Interviewer: The target is an HMG box domain-containing protein from Rhabditida: MEGKRPSETTEAAKRKVVKKKDPNAPKRAMSAFFFWMTENRDRLKKPGMGVADVAKAAGVEWGKLSDKTKWEKLAENDKKRYEKEISQYRGK

The starting binder is: SEAYLEREMREFIRVLRPFLSDEELEDRFRDLYVDHMKEKGEMPVSERTFKRIFRRVLREVKAENQ

Co-folded model of the target and the binder:
Amino acid sequence: MEGKRPSETTEAAKRKVVKKKDPNAPKRAMSAFFFWMTENRDRLKKPGMGVADVAKAAGVEWGKLSDKTKWEKLAENDKKRYEKEISQYRGK
Amino acid sequence: SEAYLEREMREFIRVLRPFLSDEELEDRFRDLYVDHMKEKGEMPVSERTFKRIFRRVLREVKAENQ
Repeated sequence: MEGKRPSETTEAAKRKVVKKKDPNAPKRAMSAFFFWMTENRDRLKKPGMGVADVAKAAGVEWGKLSDKTKWEKLAENDKKRYEKEISQYRGK
Repeated sequence: SEAYLEREMREFIRVLRPFLSDEELEDRFRDLYVDHMKEKGEMPVSERTFKRIFRRVLREVKAENQ
């Protein structure tokens, strides 16, 4: 059988146990979409736009983008970064 | 000021929840909101207040959906 996780992992080590922010905790991995949106934020942001307006514009352009390879690679690398950092942070 | 936060958060979630997990929605909106408030020279709400509002608004948006 695979042994990815017991049923007990549902509640064991994560989530709501965090009582307050820890400035040393690793930042969560960013998605390909957010790498792209961050790089394009200044171009997408128009005067008077709030956070949701920019996100909506980003979502529309992202949906039309045919080649996402660069951003998917960035996201893959960041996921590896996060996995390494969170392991070290937890002492494992 | 919380009313502003709730309106922006609700629309953000509506648009992006088809693409993002609940955790990613929370983390990404928090970062964007904090940056936006700093650009305006204003203080964001506390993390505790943010989490409370986020949980409620997310639940409300999910209830709106089919």

Designer: All structures and effects on binding here are a model's predictions, not measurements.

Interviewer: How is binding affected by the binder mutations L16->F, E24->M and E47->R?

Designer: Negatively, the model predicts. In the parent sequence, L16 on helix 1 rests against the target's F33 and A55, E24 grazes target S31, and E47 has no lasting contact. The variant cannot be placed reliably, so the cause is unclear.

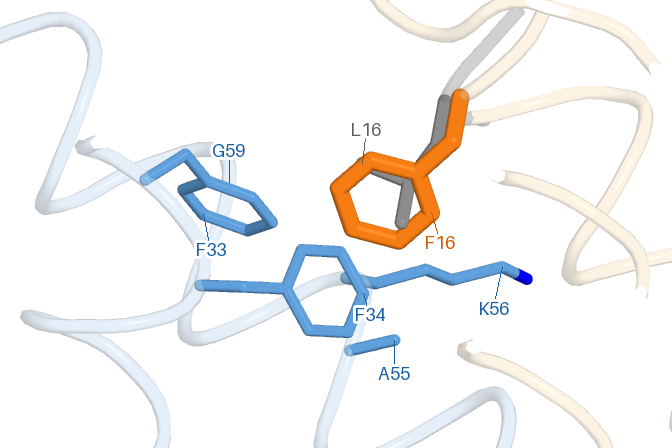
L16->F near target F33, F34 and A55, with the old side chain gray, the new one orange and target residues blue. Throughout, dashed lines are the polar contacts of just the one model drawn; the text follows the consensus of the predictions, so the two can differ.

Interviewer: Is E8->N with F12->L and E24->S an upgrade?

Designer: No, a predicted downgrade. On helix 1, E8 hydrogen-bonds to the backbone of target V51 and A52, while F12 covers target V51 and A55. Shorter side chains might not reach, though the new arrangement is uncertain.

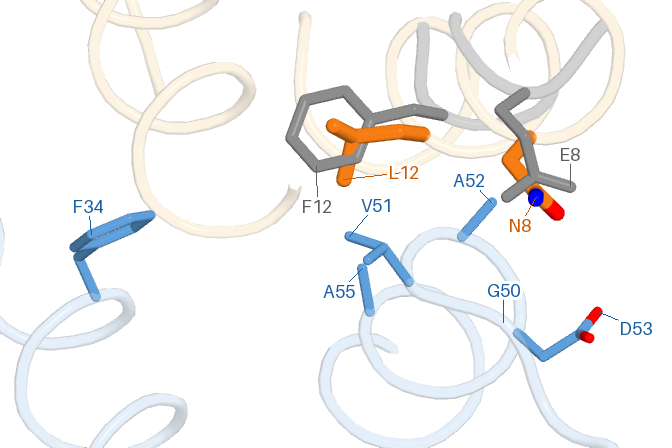
E8->N and F12->L beside target V51, A52 and A55.

Interviewer: Are E8->K and E24->R harmful or helpful to the complex?

Designer: Harmful, by prediction, with no dependable structure. Both reverse a charge, and lysine cannot accept backbone hydrogen bonds as glutamate can, which may contribute.

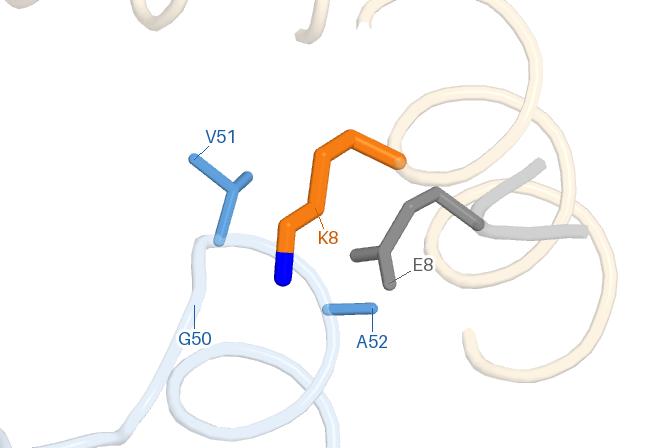
E8->K beside target G50, V51 and A52.

Interviewer: How do E8->P and R28->N look for binding?

Designer: Unremarkable, with predicted binding about unchanged. Proline only brushes target V51 and A52, so E8's hydrogen bonds seem dispensable here. On helix 2, binder position 28 keeps target F34 but loses M30. Binder D35 gains a salt bridge to target R41, while E23 loses its bridge to target R28. The parent sequence stays.

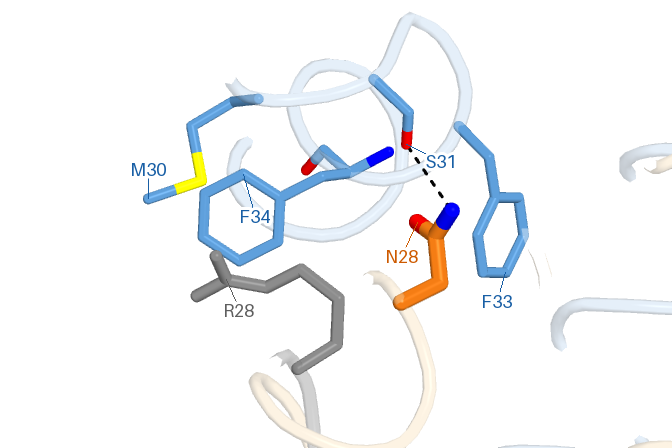
Binder R28->N near target M30 and F34.

Interviewer: How do L16->W, E23->Q and R28->W alter the way the binder recognises the target?

Designer: Predicted recognition is essentially unchanged, although the binder shifts. W16 adds target G59, Q23 trades its salt bridge for contact with target M30, and W28 lies against target F33, M37, A55 and A58. Binder F12 leaves target V51, so gains and losses may cancel. None is kept.

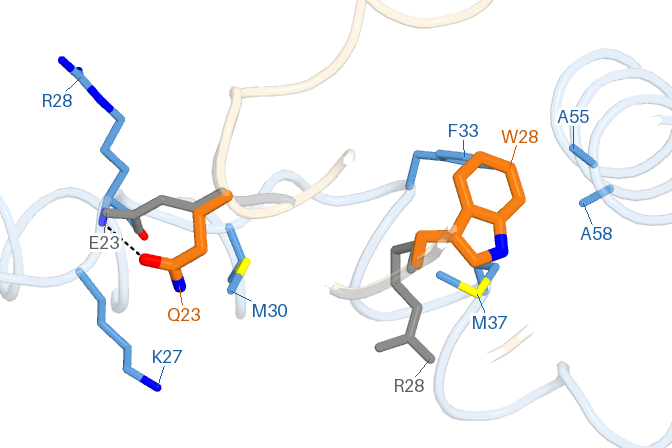
R28->W and E23->Q near target M30, F33 and M37, with the old binder laid onto the new pose.

Interviewer: How is binding affected by E8->R, E11->P and E24->D?

Designer: Negatively, in the prediction. The parent's E11 touches target A52 and pairs with target K56. Proline removes that charge and may disturb helix 1, but no trustworthy structure shows which mutation matters.

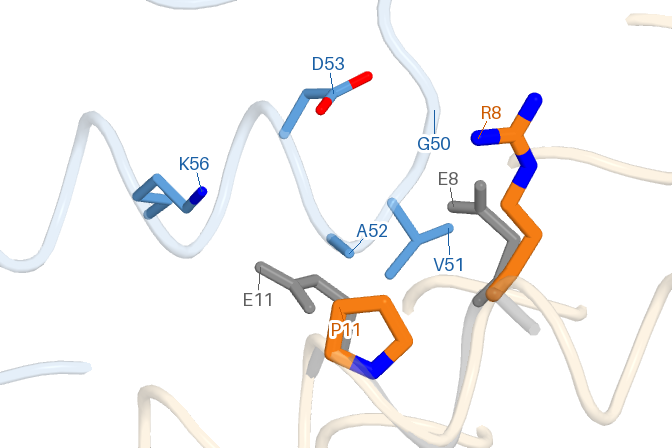
E8->R and E11->P near target V51, A52 and K56, with the variant laid onto the earlier pose.

Interviewer: Is L32->M with E39->S an upgrade?

Designer: No, more of a predicted sidegrade, and it isn't kept. On helix 2, methionine meets target V51 as leucine does. Serine gives up the salt bridge to target K45, suggesting that this pair contributes little.

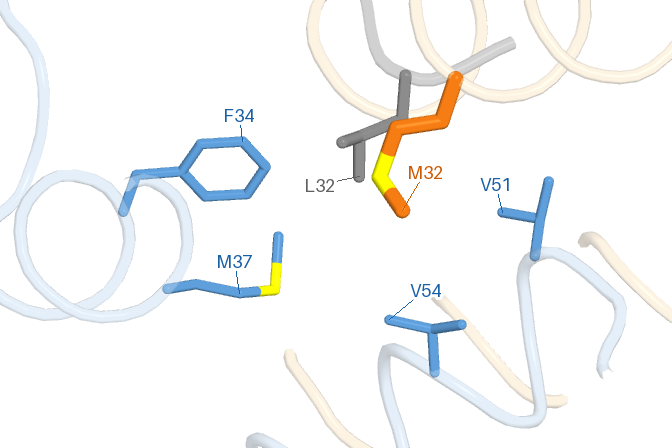
L32->M among target F34, M37, V51 and V54.

Interviewer: Are E8->Y, E11->W and V15->D harmful or helpful?

Designer: Harmful, the model suggests, without settling on a placement. The acids facing the target's V51 backbone and K56 become bulky rings, and V15, which leans on that lysine, becomes charged. Any of these could be responsible.

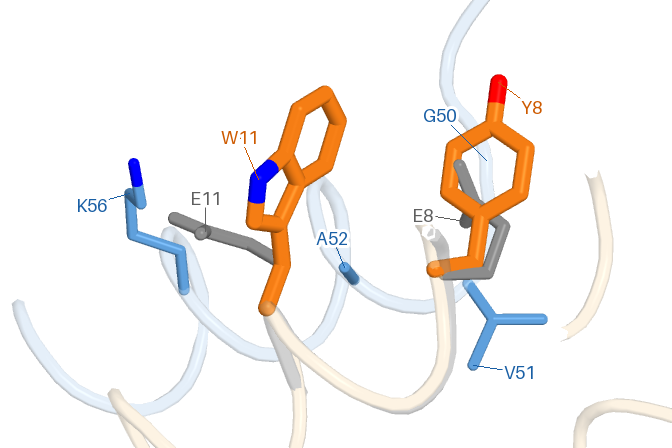
E8->Y and E11->W near target V51, A52 and K56, with the variant laid onto the earlier pose.

Interviewer: How do S21->D and D22->E look for binding?

Designer: Promising: predicted binding improves, and this becomes the parent sequence. Neither position, where the loop enters helix 2, holds a target contact before or after. Elsewhere, binder R28 gains a hydrogen bond to the target's A29 backbone, and E11 leaves target A52. The benefit may be indirect, perhaps through a steadier helix start.

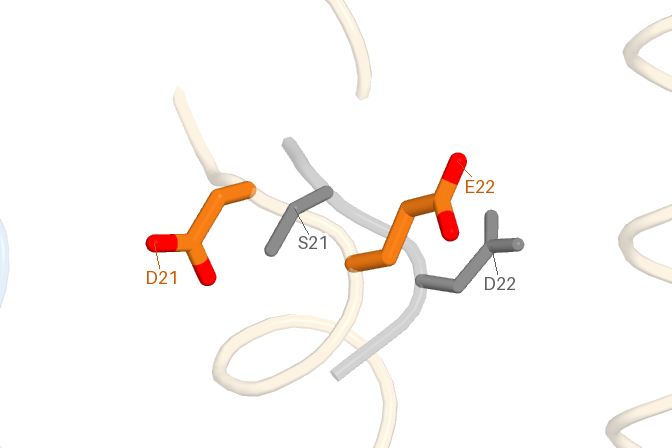
S21->D and D22->E, with no target residue close enough to draw.

Interviewer: How do E8->R and E23->L alter recognition?

Designer: Predicted recognition worsens. The mutations remove the acids that engage the target's V51 and A52 backbone and its R28. Losing both attachments may be too much, though the resulting geometry is unresolved.

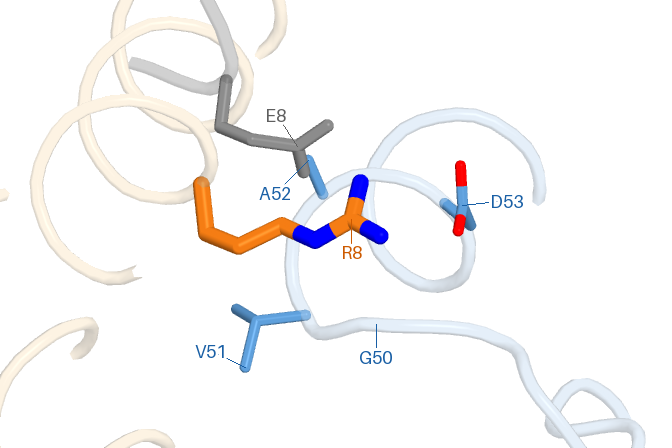
E8->R beside target G50, V51, A52 and D53.

Interviewer: How is binding affected by E11->D, L20->Y and E24->L?

Designer: Negatively, as modelled. In the parent sequence, E11 pairs with target K56, loop residue L20 touches target F33, and E24 now hydrogen-bonds to the backbone and side chain of target S31. Leucine's side chain cannot make those bonds, a plausible cost, but there is no reliable complex to inspect.

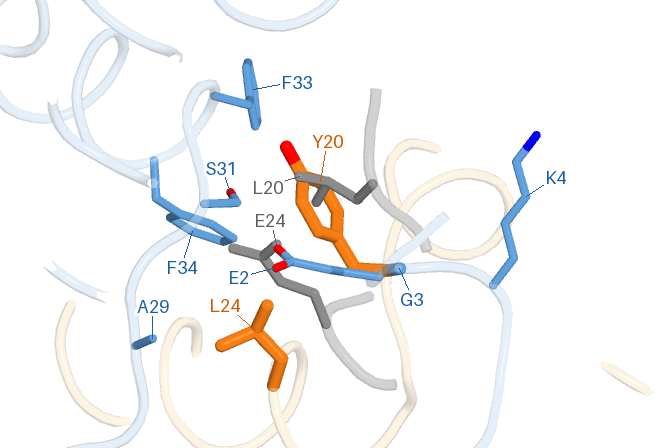
L20->Y and E24->L near target S31, F33 and F34.

Interviewer: Is E23->T with E24->M an upgrade?

Designer: No, a computed downgrade, with the binder's position uncertain. These neighbouring glutamates hold target R28 and S31, so replacing both may loosen the start of helix 2 from the target.

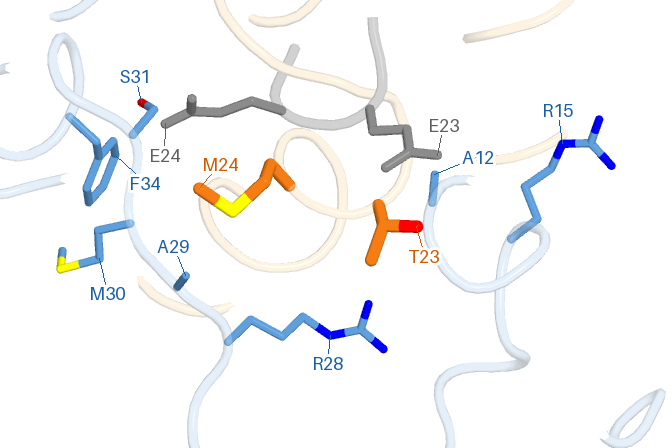
E24->M and E23->T near target R28, M30 and S31.

Interviewer: Are E23->F and D27->E harmful or helpful?

Designer: Neither; roughly neutral in the model. Both salt bridges to target R28 go, but F23 lies against that arginine, and E27 bonds to its backbone and pairs with target K21. Binder E11 also loses its bridge to target K56. The exchanges seem to balance, and the parent sequence stands.

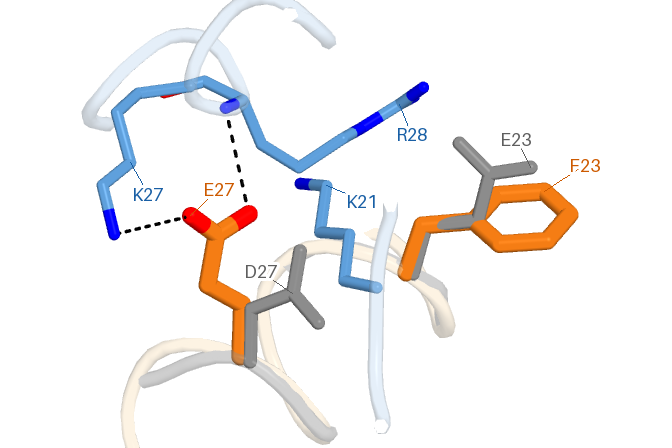
D27->E and E23->F near target K21, K27 and R28, with the old binder laid onto the new pose.

Interviewer: How do L20->A, D27->T and L32->K look for binding?

Designer: Very promising: predicted binding improves greatly, and all three are kept. Position 20 moves from target F33 to F34, and T27 only skims target R28, giving up a salt bridge. K32 adds target M37 to F34 and V51, presumably using its long hydrocarbon stem, while binder E24 also reaches target F34. A better fit around that ring may explain the gain, but no single mutation can be credited.

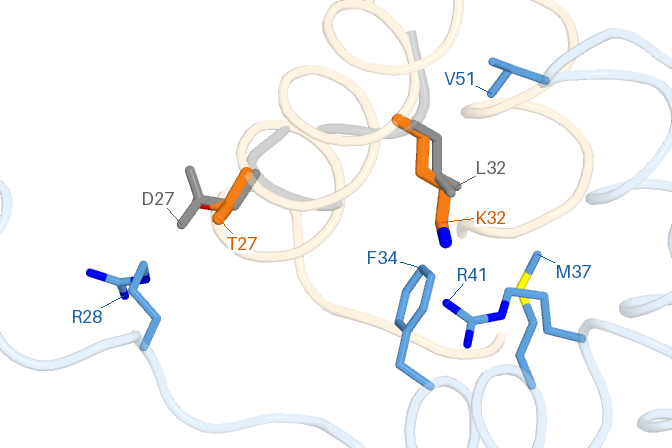
L32->K and D27->T near target R28, F34, M37 and V51.

Interviewer: How do F19->R and H36->Y alter recognition?

Designer: Predicted recognition worsens sharply. F19 on helix 1 nestles against target F33, G59 and W62. Arginine retains only F33 of these, adding a backbone hydrogen bond with target S31. Position 36 slips from target V51 to G50. A charge probably suits the aromatic patch poorly, though either mutation could contribute.

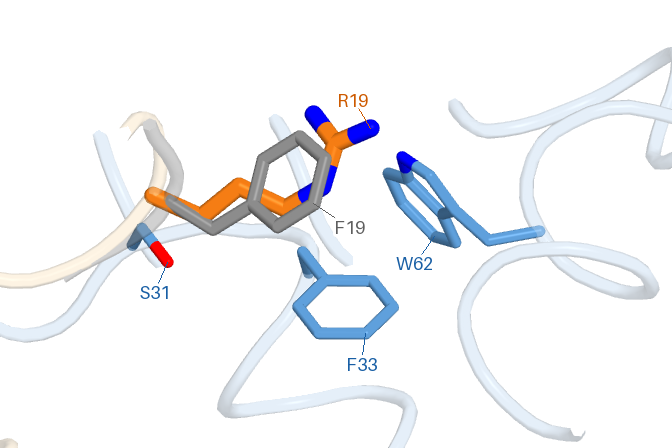
F19->R near target S31, F33 and W62, with the old binder laid onto the new pose.

Interviewer: How is binding affected by R28->M and K32->L?

Designer: Very positively, by prediction, making this the parent sequence. Binder R28 touches target M30 and F34, whereas methionine settles among target F33, F34 and M37. Position 32, leucine again, keeps target V51 and exchanges F34 and M37 for R41 and V54. Binder V15 gains target A55, T27 gains target F34, and D35 pairs with target R41, while F12 and A20 leave target F34. Together, two uncharged side chains seem to suit this largely hydrophobic surface better.

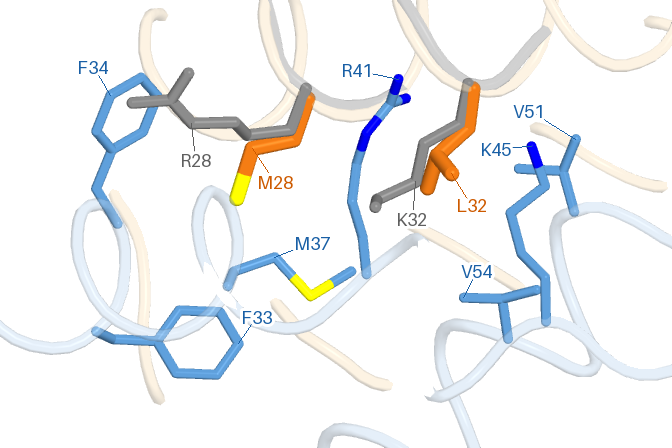
K32->L and R28->M near target F33, F34, M37, R41 and V51, with the old binder laid onto the new pose.

Interviewer: Is L32->E with Y33->L an upgrade?

Designer: No, a modelled sidegrade, so neither is kept. E32 loses target V54 but forms salt bridges with target R41 and K45, which may compensate. Binder D35 also picks up K45 as E39 releases it. Position 33 hardly reaches target V51 either way.

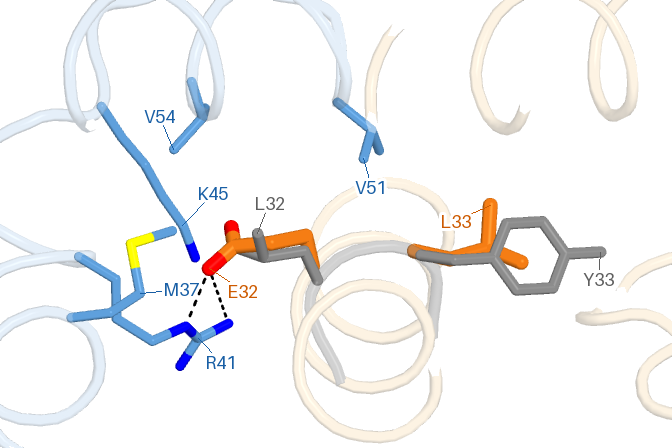
L32->E and Y33->L near target R41, K45, V51 and V54.

Interviewer: Are E23->F, F29->R and H36->T harmful or helpful?

Designer: Harmful, according to the model. F23 still touches target R28 but without a salt bridge, R29 brings a charge beside target V51, and T36 loses hold of that valine. Since E23->F appears in an earlier neutral design, the changes around the valine are likelier causes.

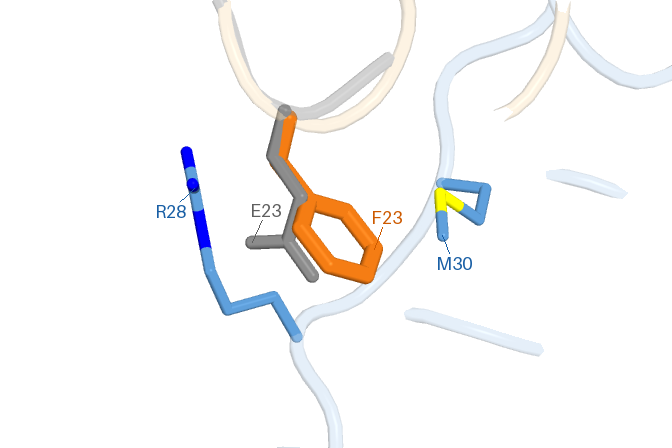
E23->F beside target R28 and M30.

Interviewer: How do E8->W, F19->M and E24->Q look for binding?

Designer: Poor; predicted binding deteriorates greatly. W8 touches target V51 without the backbone hydrogen bonds. M19 keeps target F33 and W62 and adds G59. Q24 still bonds to target S31 and adds A29 but leaves F34, and binder V15 loses target A55. With so much preserved, the contacts don't fully explain the size of the drop.

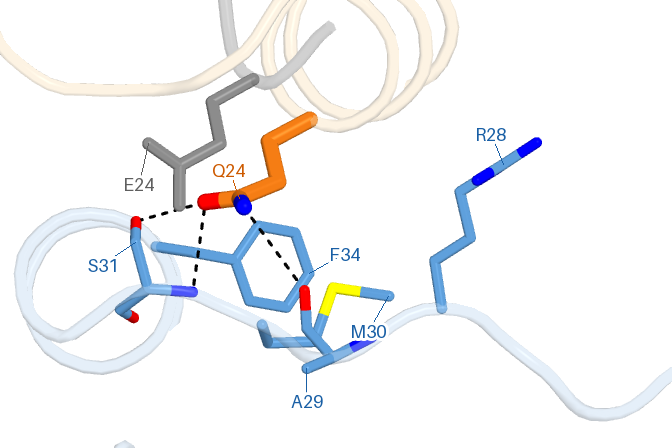
E24->Q near target A29, M30, S31 and F34.

Interviewer: Which design is best overall?

Designer: The one carrying L20->A, S21->D, D22->E, D27->T and R28->M. It has a confidently modelled interface and is predicted to bind far better than the start: SEAYLEREMREFIRVLRPFADEEELETMFRDLYVDHMKEKGEMPVSERTFKRIFRRVLREVKAENQ

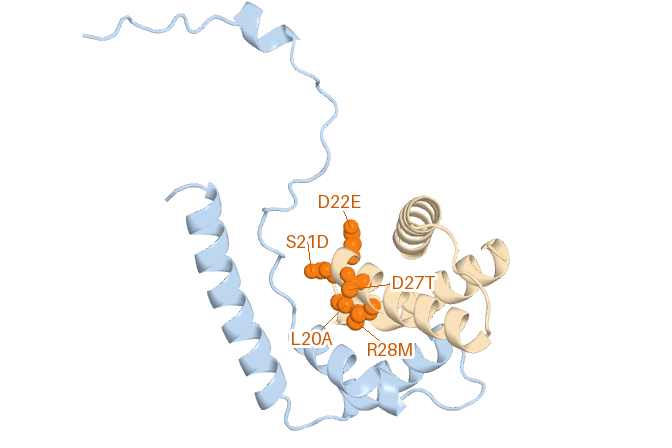
The final complex, with the target pale blue, the binder pale orange and side chains that differ from the start as orange spheres.

Interviewer: What does this target want from a binder?

Designer: The predictions favor a hydrophobic centre. Binder F12, V15, L16 and F19 on helix 1 cover the target's V51, A55, F33 and W62. On helix 2, M28 meets target F33, F34 and M37, helped by T27, while F29, L32 and H36 surround target V51. Position 32 borders both greasy and basic target residues and appears to accept several kinds of side chain.

Around that centre they favor acids: E8 for the target's V51 and A52 backbone, E24 for target S31, E11 for target K56, D21 and E23 for target R28, and D35 for target R41. Individual salt bridges, such as those from binder E23 or E39, look negotiable.

They argue against arginine at binder positions 19 and 29, and against replacing E24 or E8. Every design that changes E24 fares worse, as does every change to E8 except proline paired with R28->N. These mutations all come in groups, so each position's preference remains an inference.